# Reshaping a minibinder against MJ0978

The target was the uncharacterized protein MJ0978 from Methanocaldococcus jannaschii.

Target sequence: MGEIILNIRELNLKGEVYRVVNGYAKVKFEEFGVAENMIKYKFISPWIALNEKNYLEYKELDEDGKKELLEKILVGNILSMSKYLDYTVEEKLKAGLLEYEDFVVKYKGNKFIGFWGEFLVNFNIPNYLGIGRKVSKGFGSVIRVEE

Starting binder sequence: MSFEEQAVKELKERLKKRGIDANKMVLIVSTIKTPEGKEYKMLNVFLESKDVGFVVAPITELDDLGEAIEEILDEYEELQ

Computed backbone of the complex, before any changes:
Amino acid sequence: MGEIILNIRELNLKGEVYRVVNGYAKVKFEEFGVAENMIKYKFISPWIALNEKNYLEYKELDEDGKKELLEKILVGNILSMSKYLDYTVEEKLKAGLLEYEDFVVKYKGNKFIGFWGEFLVNFNIPNYLGIGRKVSKGFGSVIRVEE
Amino acid sequence: MSFEEQAVKELKERLKKRGIDANKMVLIVSTIKTPEGKEYKMLNVFLESKDVGFVVAPITELDDLGEAIEEILDEYEELQ
């Protein structure tokens, strides 16, 4: 049984938000899928981008190589989530990491690399939806950043 | 009863049974609609005072709701 814990650095609740005592919070997102323009997001829980296959590659790369690898993984993670929701993306996605940092994440006595940061992608992602690994445990949740 | 109303009811009942102060929790229920028209529900329970939240993967049926809430509350109690 896994532990579902989100470390949220900043919570920006938009739409109708209710405390449990006062009822329910409802945030309706009608937008999901390829977008015409790049949209800015930030992670509100650690992004678990790496697996045992690319972990060593990541550590050996310079800063430019790390960024390029993570951008490829980010696109793959979005495509995987889209497939999970039974939607096949027919178009090429473009992603760009902006400000980001890695750090050690401790979960159930194990350590792995997690990521915080902001990114751009031409895809509509509903707020709080998780991308990457361990999303069922609350990792990789994003929110849209309004300009 | 809507999914959102059932989620609030289930959460409140289980919080009361466990003796947990519900005033420190924020429930968010999101609806995801794909371009092909399929709908999913996603629950998020946040602890405002600790900047910690719990996210449940998107689901389509009410029968997963109770299990999801129990898992969230188990994790909450482990935090304590």

Nothing here was measured in an experiment; all structures and binding effects were computational predictions.

## Round 1: L27->M/I28->L/V55->L

The predicted verdict on L27->M/I28->L/V55->L was a gain. In the binder's first strand, L28 kept isoleucine's contacts with target A25 and Y128 and added Y18 and V27. Binder M27 gave up packing on target Y24 but added a backbone hydrogen bond to G23, while L55 in the third strand had no lasting contact. Broader nonpolar packing may have helped, although the binder also shifted and no swap was isolated. This variant became the parent sequence, the base for further swaps.

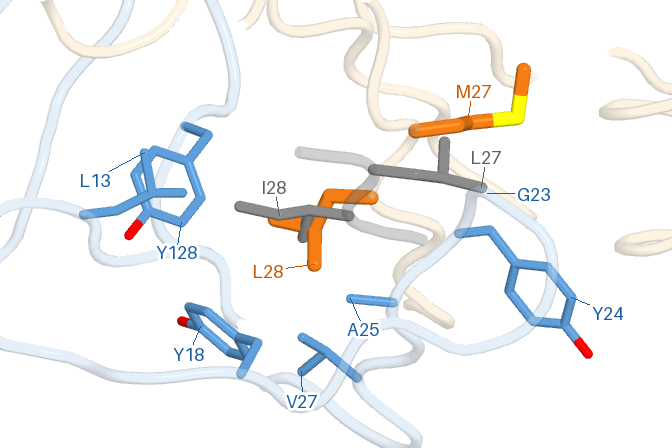
I28->L and L27->M near target Y18, A25, V27 and Y128, with old side chains gray, new ones orange and target residues blue. Dashes in these pictures mark polar contacts in a single prediction; only those that persist from model to model count as bonds in the text.

## Round 2: V26->S

With V26->S, the binder was expected to hold the target much as before. The first-strand valine had packed against target L11 and V20, whereas the small, polar serine only grazed Y18, R19 and V20. The binder moved, trading backbone bonds to target G23 and A25 for bonds to K28, so losses and gains perhaps balanced. The parent sequence was retained.

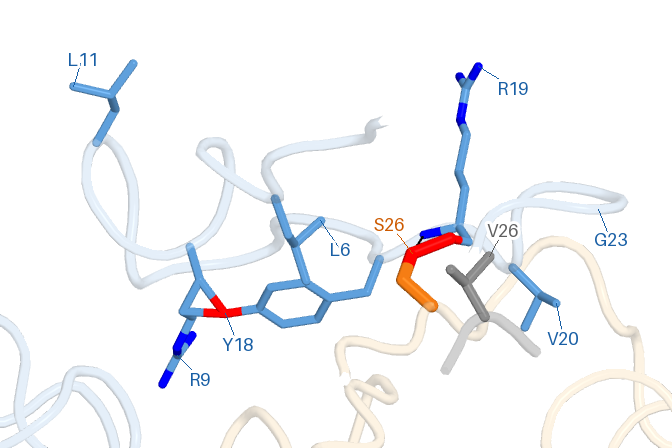
V26->S beside target L11, Y18, R19 and V20.

## Round 3: M25->A/V26->S/P58->K

In the M25->A/V26->S/P58->K variant, predicted recognition of the target was far better. Where methionine had only brushed target G23, binder A25 packed against target V20 and formed a backbone hydrogen bond with it. In the shifted pose, binder S26 met target V17, and K58 had no stable partner.

Since V26->S alone had been neutral, the gain apparently needed at least one other swap. Small side chains may have let the first strand approach the target more closely. All three swaps entered the parent sequence.

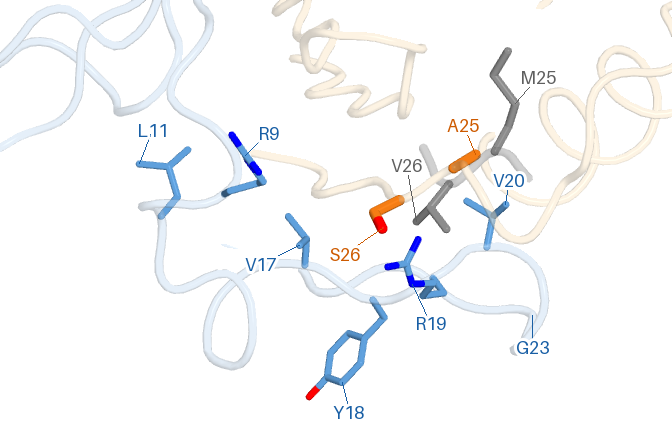
V26->S and M25->A near target V17, V20 and G23.

## Round 4: S26->I/V29->I/S30->D

For S26->I/V29->I/S30->D, the computed verdict was a large loss. The binder shifted, with I26 lying against target L6 and V20 instead of V17, and the backbone of I29 pairing with target V27 instead of K26 and K28. Binder D30 brought a negative charge close to target E30. Altered strand pairing and repulsion were both plausible causes.

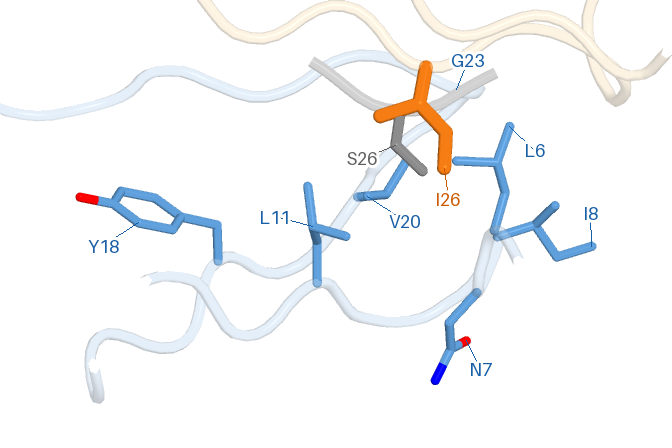
S26->I among target L6, V20 and G23.

## Round 5: E4->H/K12->M/T31->M

With E4->H/K12->M/T31->M, the binder was predicted to bind far less avidly. In the parent sequence, E4 and K12 of the first helix rested on target V27 and V20, and first-strand T31 on target F29. The variant could not be placed reliably, so contacts offered no explanation.

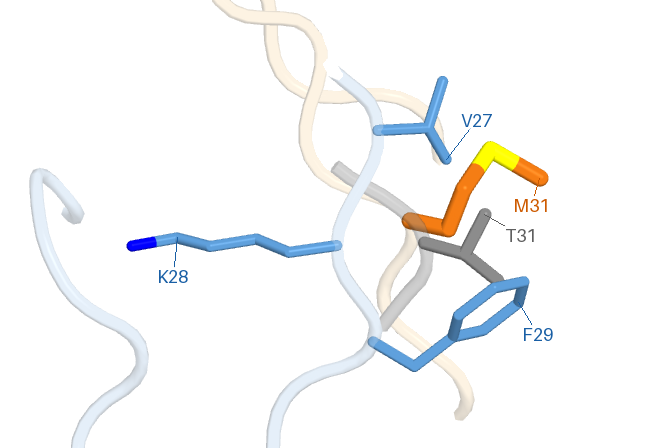
T31->M with target V27, K28 and F29.

## Round 6: K12->W/L28->Y/G53->W

Modelled recognition was poorer in the K12->W/L28->Y/G53->W variant. Binder W12 added target V21, and third-strand W53 reached target I8, R9 and R19. However, binder Y28 exchanged target K26 and V27 for K28, and binder E48 lost its salt bridge to target R19. The bulky rings seemingly made new contacts at the expense of more useful ones.

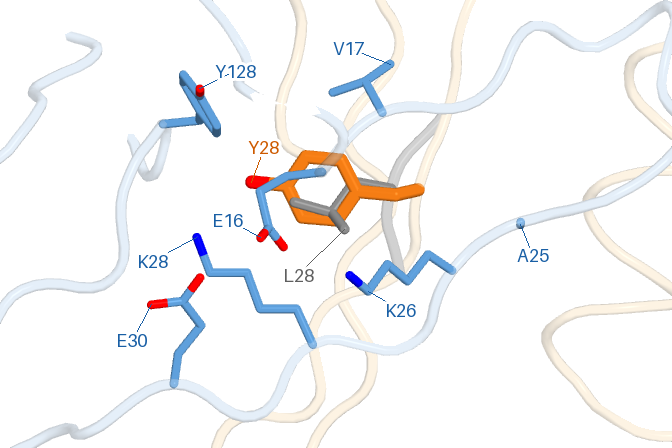
L28->Y near target E16, V17, K28 and Y128.

## Round 7: L28->G/V29->G/L55->T

The predicted verdict on L28->G/V29->G/L55->T was a heavy loss. Binder L28 had spanned target E16, V17, K26, V27 and Y128; glycine offered only a backbone bond to target Y18. Binder G29 lost the pairing with target K26 and K28, and T55 left target L6 and Y128. The glycines probably removed packing and loosened the strand, though the more polar threonine may also have contributed.

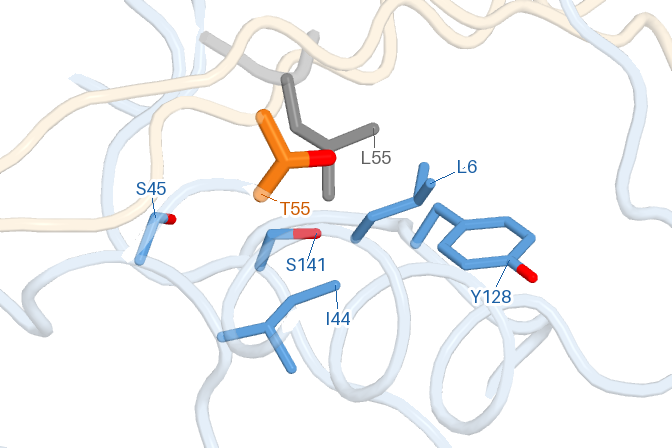
L55->T near target L6, I44, S45 and Y128.

## Round 8: S30->T

With S30->T, the binder was expected to bind slightly more avidly. Serine had scarcely reached target E30, whereas threonine packed against it, and farther along the first strand K33 gained backbone bonds to target E30 and F32. Threonine's extra methyl group and preference for strands could account for the small benefit. The swap joined the parent sequence.

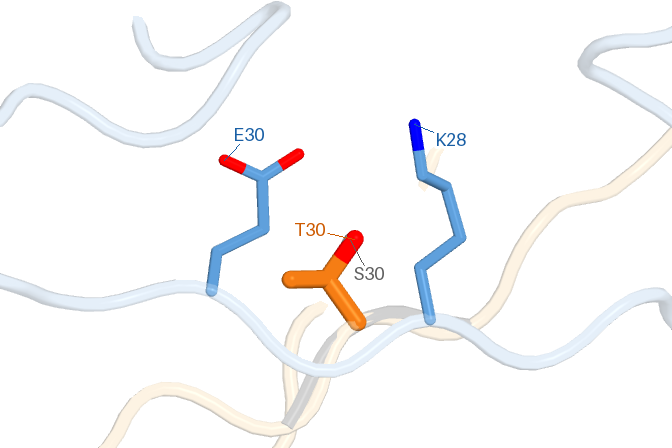
S30->T beside target K28 and E30.

## Round 9: A57->M

In the A57->M variant, computed recognition was poorer. The third-strand alanine had sat against target Y128, but the longer methionine reached V135 instead, and binder L28 lost target V17 and V27. A short side chain appeared to fit better beside the tyrosine ring.

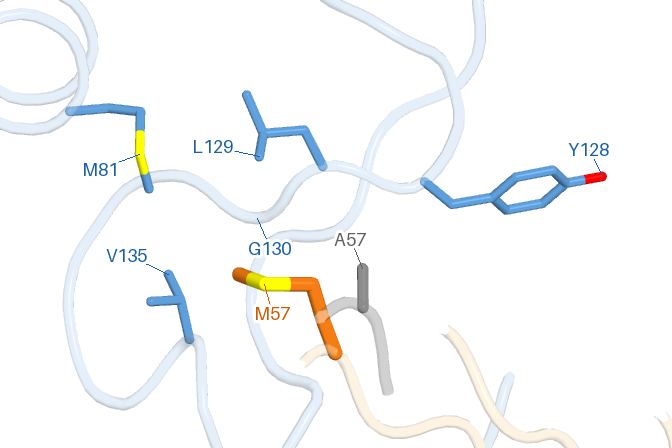
A57->M near target Y128, L129 and V135.

## Round 10: N23->W

For N23->W, the modelled verdict was a large loss. This binder loop residue kept its backbone bond to target R19 and its contact with V21, and even added packing on R19. Meanwhile, binder M27 lost target A25, and L28 lost target V17 and V27. The large ring may have disturbed the adjoining strand, but the contacts did not explain so steep a drop.

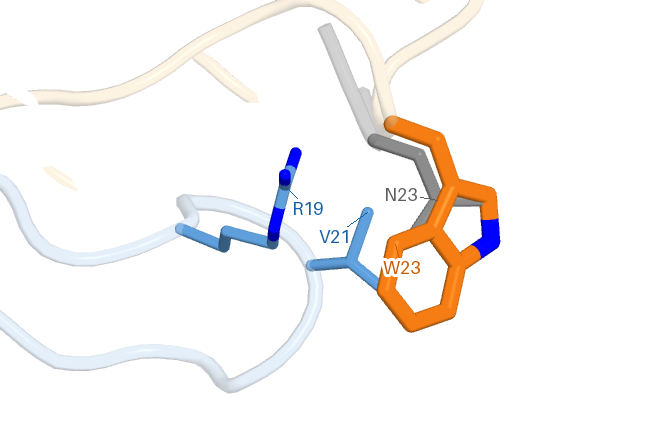
N23->W beside target R19 and V21.

## Round 11: T31->V

With T31->V, the binder was predicted to bind much less avidly. Valine replaced threonine's hydroxyl with a methyl group, yet kept the backbone bonds to target K28 and E30 and the packing on F29. The local contacts thus gave no reason for the loss. Elsewhere, binder L28 lost some packing and K33 lost its backbone bond to target E30.

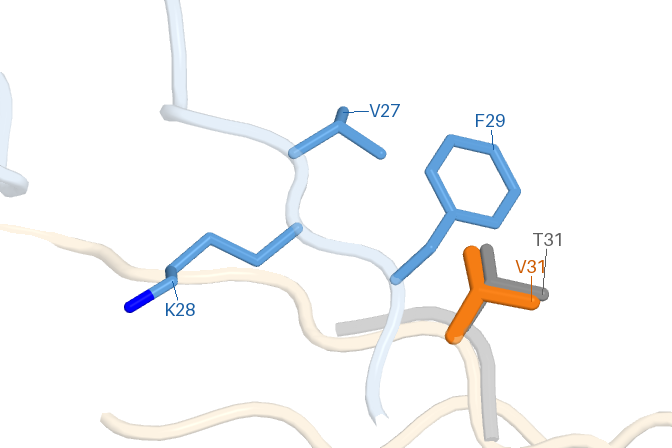
T31->V alongside target V27, K28 and F29.

## Round 12: N23->W/G53->I/F54->T

Predicted recognition was far poorer in the N23->W/G53->I/F54->T variant. In the third strand, T54 replaced glancing contacts with hydrogen bonds to target S141 and the Y128 backbone, while I53 merely skimmed target G138. The binder moved, and its first helix lost contacts with target G23, Y24 and V27. Because N23->W had been costly alone, the other swaps could not be judged separately.

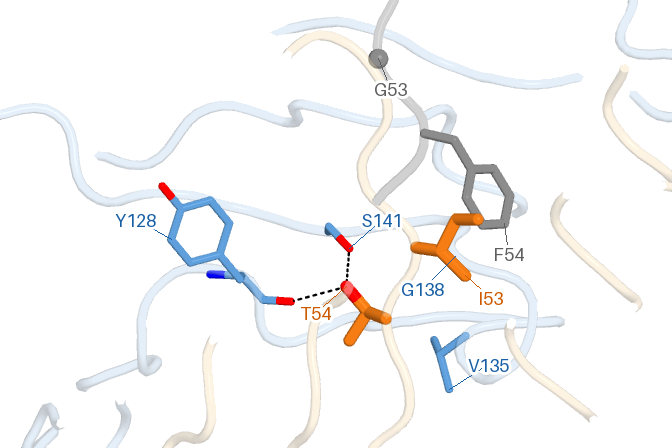
F54->T and G53->I near target Y128, G138 and S141, with the old binder laid onto the new pose.

## Round 13: Y40->K/D51->L/V52->F

The computed verdict on Y40->K/D51->L/V52->F was a large loss. In the second strand, K40 formed a salt bridge with target D86 but lacked tyrosine's hydrogen bond to the backbone of target L85. Binder F52 lay on target I4 instead of L6, and loop residue L51 hardly engaged the target. The new charge pair evidently did not offset the other changes.

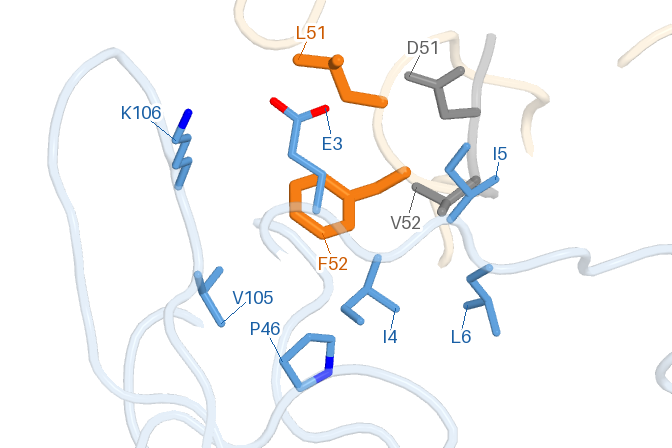
V52->F and D51->L near target E3, I4, I5 and L6, with the old binder superimposed on the new pose.

## Round 14: L55->W

With L55->W, the binder was expected to bind far less avidly. Leucine had nestled against target I8 and Y128, whereas tryptophan lay against K137 and G138. The binder shifted, rearranging even its first-helix contacts. The nonpolar patch that suited leucine probably had too little room for an indole ring.

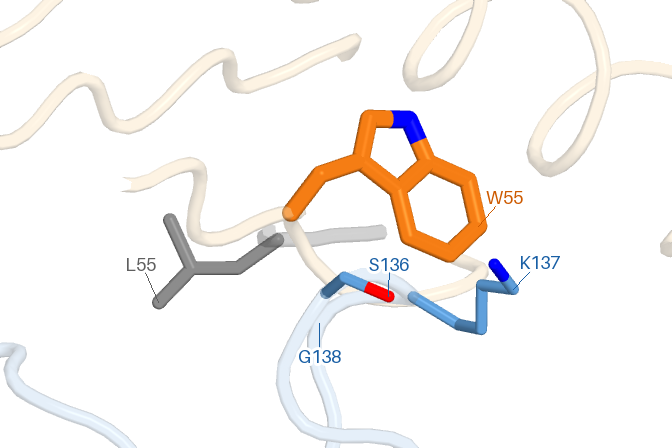
L55->W near target S136, K137 and G138, with the old binder overlaid on the new pose.

## Round 15: T30->Q/P35->F/I59->F

In the T30->Q/P35->F/I59->F variant, modelled recognition was much poorer. Each new residue added contacts: binder Q30 hydrogen-bonded to target E30 and N127, loop residue F35 paired with the backbone of target F32, and third-strand F59 extended to target L129. However, binder K38 lost its salt bridge to target D86, and A57 left target Y128. Those losses may have outweighed the additions.

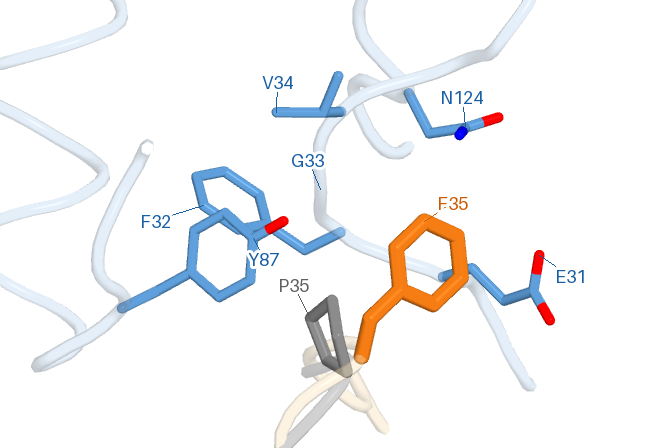
P35->F near target E31, F32, G33 and Y87.

## Round 16: K12->E/T31->D/V52->Q

For K12->E/T31->D/V52->Q, the predicted verdict was a steep loss. In a shifted pose, binder E12 met target Y24 instead of V20, and Q52 met target I5 and I8 instead of L6. Binder D31 kept threonine's contacts, although aspartate generally suits strands poorly. Binder L11 and N23 also lost contacts with target V20 and R19, suggesting a weakened hold on that segment.

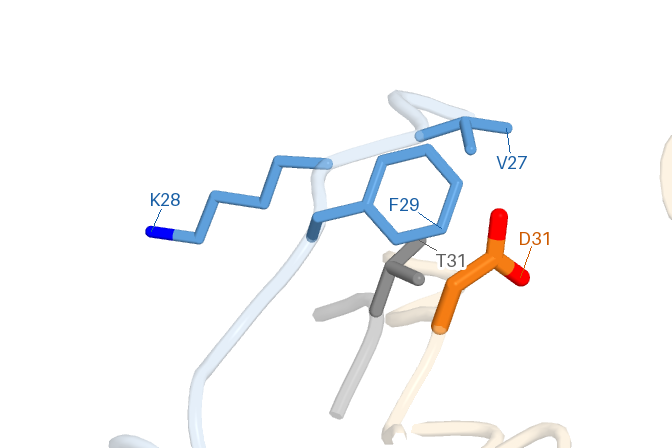
T31->D beside target V27, K28 and F29.

## Round 17: T31->Y

With T31->Y, the binder was computed to bind far less avidly. Tyrosine preserved the backbone pairing and added target V27 to the contact with F29. Binder L28, however, lost target V17 and V27, and binder A25 stopped packing on target V20. The ring may have competed with other residues of its own strand.

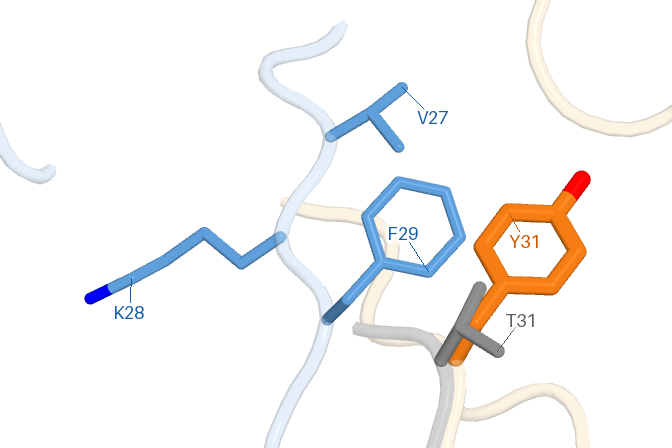
T31->Y next to target V27, K28 and F29.

## Round 18: S26->F/K33->E/S49->N

Predicted recognition was far poorer in the S26->F/K33->E/S49->N variant. Binder S26 had touched target V17, K33 had paired with target E30 and F32, and second-strand S49 had no regular partner. No dependable pose emerged, so crowding by phenylalanine or repulsion between glutamates remained conjecture.

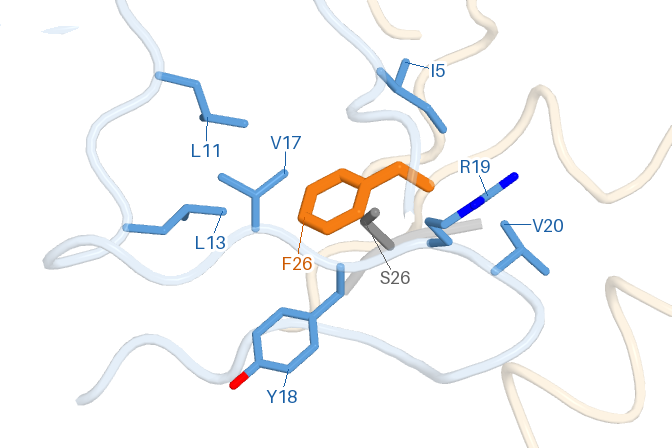
S26->F with target V17, Y18, R19 and V20.

## Round 19: T31->V/T34->V/N44->S

The modelled verdict on T31->V/T34->V/N44->S was a gain. Binder V31 kept threonine's contacts. At the end of the first strand, where T34 had made only faint contact, V34 packed against target F32 and Y87, aromatic partners suited to a nonpolar side chain. Second-strand S44 largely withdrew from target Y128, and E75 in the second helix gained a salt bridge to target K108.

Because T31->V alone had been strongly unfavorable, one or both companion swaps presumably compensated for it or changed its effect. All three were kept.

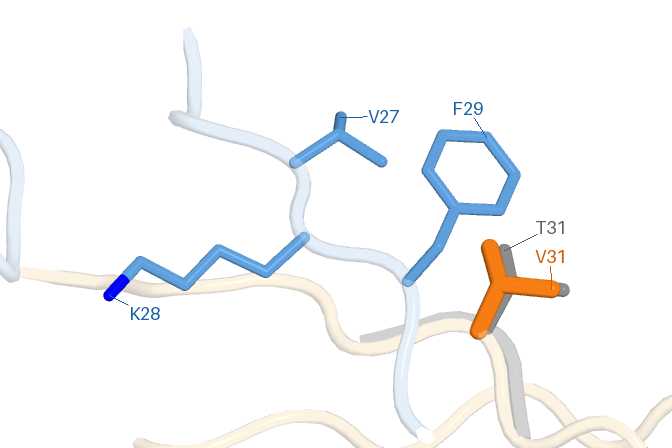
T31->V with target V27, K28 and F29.

## The resulting design

The best design came from round 19 and was predicted to bind far better than the start, with a confidently modelled interface. It carried M25->A/V26->S/L27->M/I28->L/S30->T/T31->V/T34->V/N44->S/V55->L/P58->K.

Final sequence: MSFEEQAVKELKERLKKRGIDANKASMLVTVIKVPEGKEYKMLSVFLESKDVGFLVAKITELDDLGEAIEEILDEYEELQ

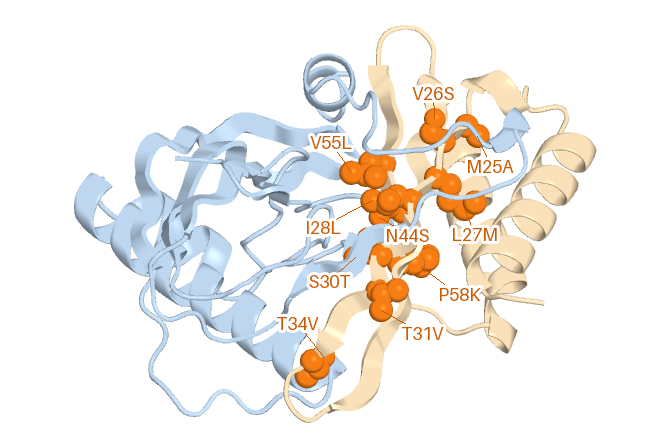
The final complex, with the target pale blue, the binder pale orange and side chains that differ from the start as orange spheres.

## What the target asked of a binder

The predictions favored a first strand whose backbone, at binder positions 25, 27, 29, 31 and 33, paired with target Y18, V20, K26, K28 and E30. The preferred combination had small residues at 25 and 26, leucine at 28 against target Y128, threonine at 30 against target E30, and valine at 34 against target F32 and Y87. Valine at 31 was favored only alongside V34 and S44.

Around that strand, the favored design placed binder L55 and the small A57 on target Y128, Y40 and I59 on target L85, and the first helix against target V20 and G23 to A25. Binder glutamates at 48, 75 and 78 supplied salt bridges to target R19, K108 and K137.

The predictions disfavored larger side chains at binder positions 23, 31, 55 and 57, each tested alone. Glycines or acidic residues introduced into the first strand also fared badly, though only combinations were tried. Overall, they favored modest side chains that preserved strand pairing over bulky ones that added local contacts while disturbing others.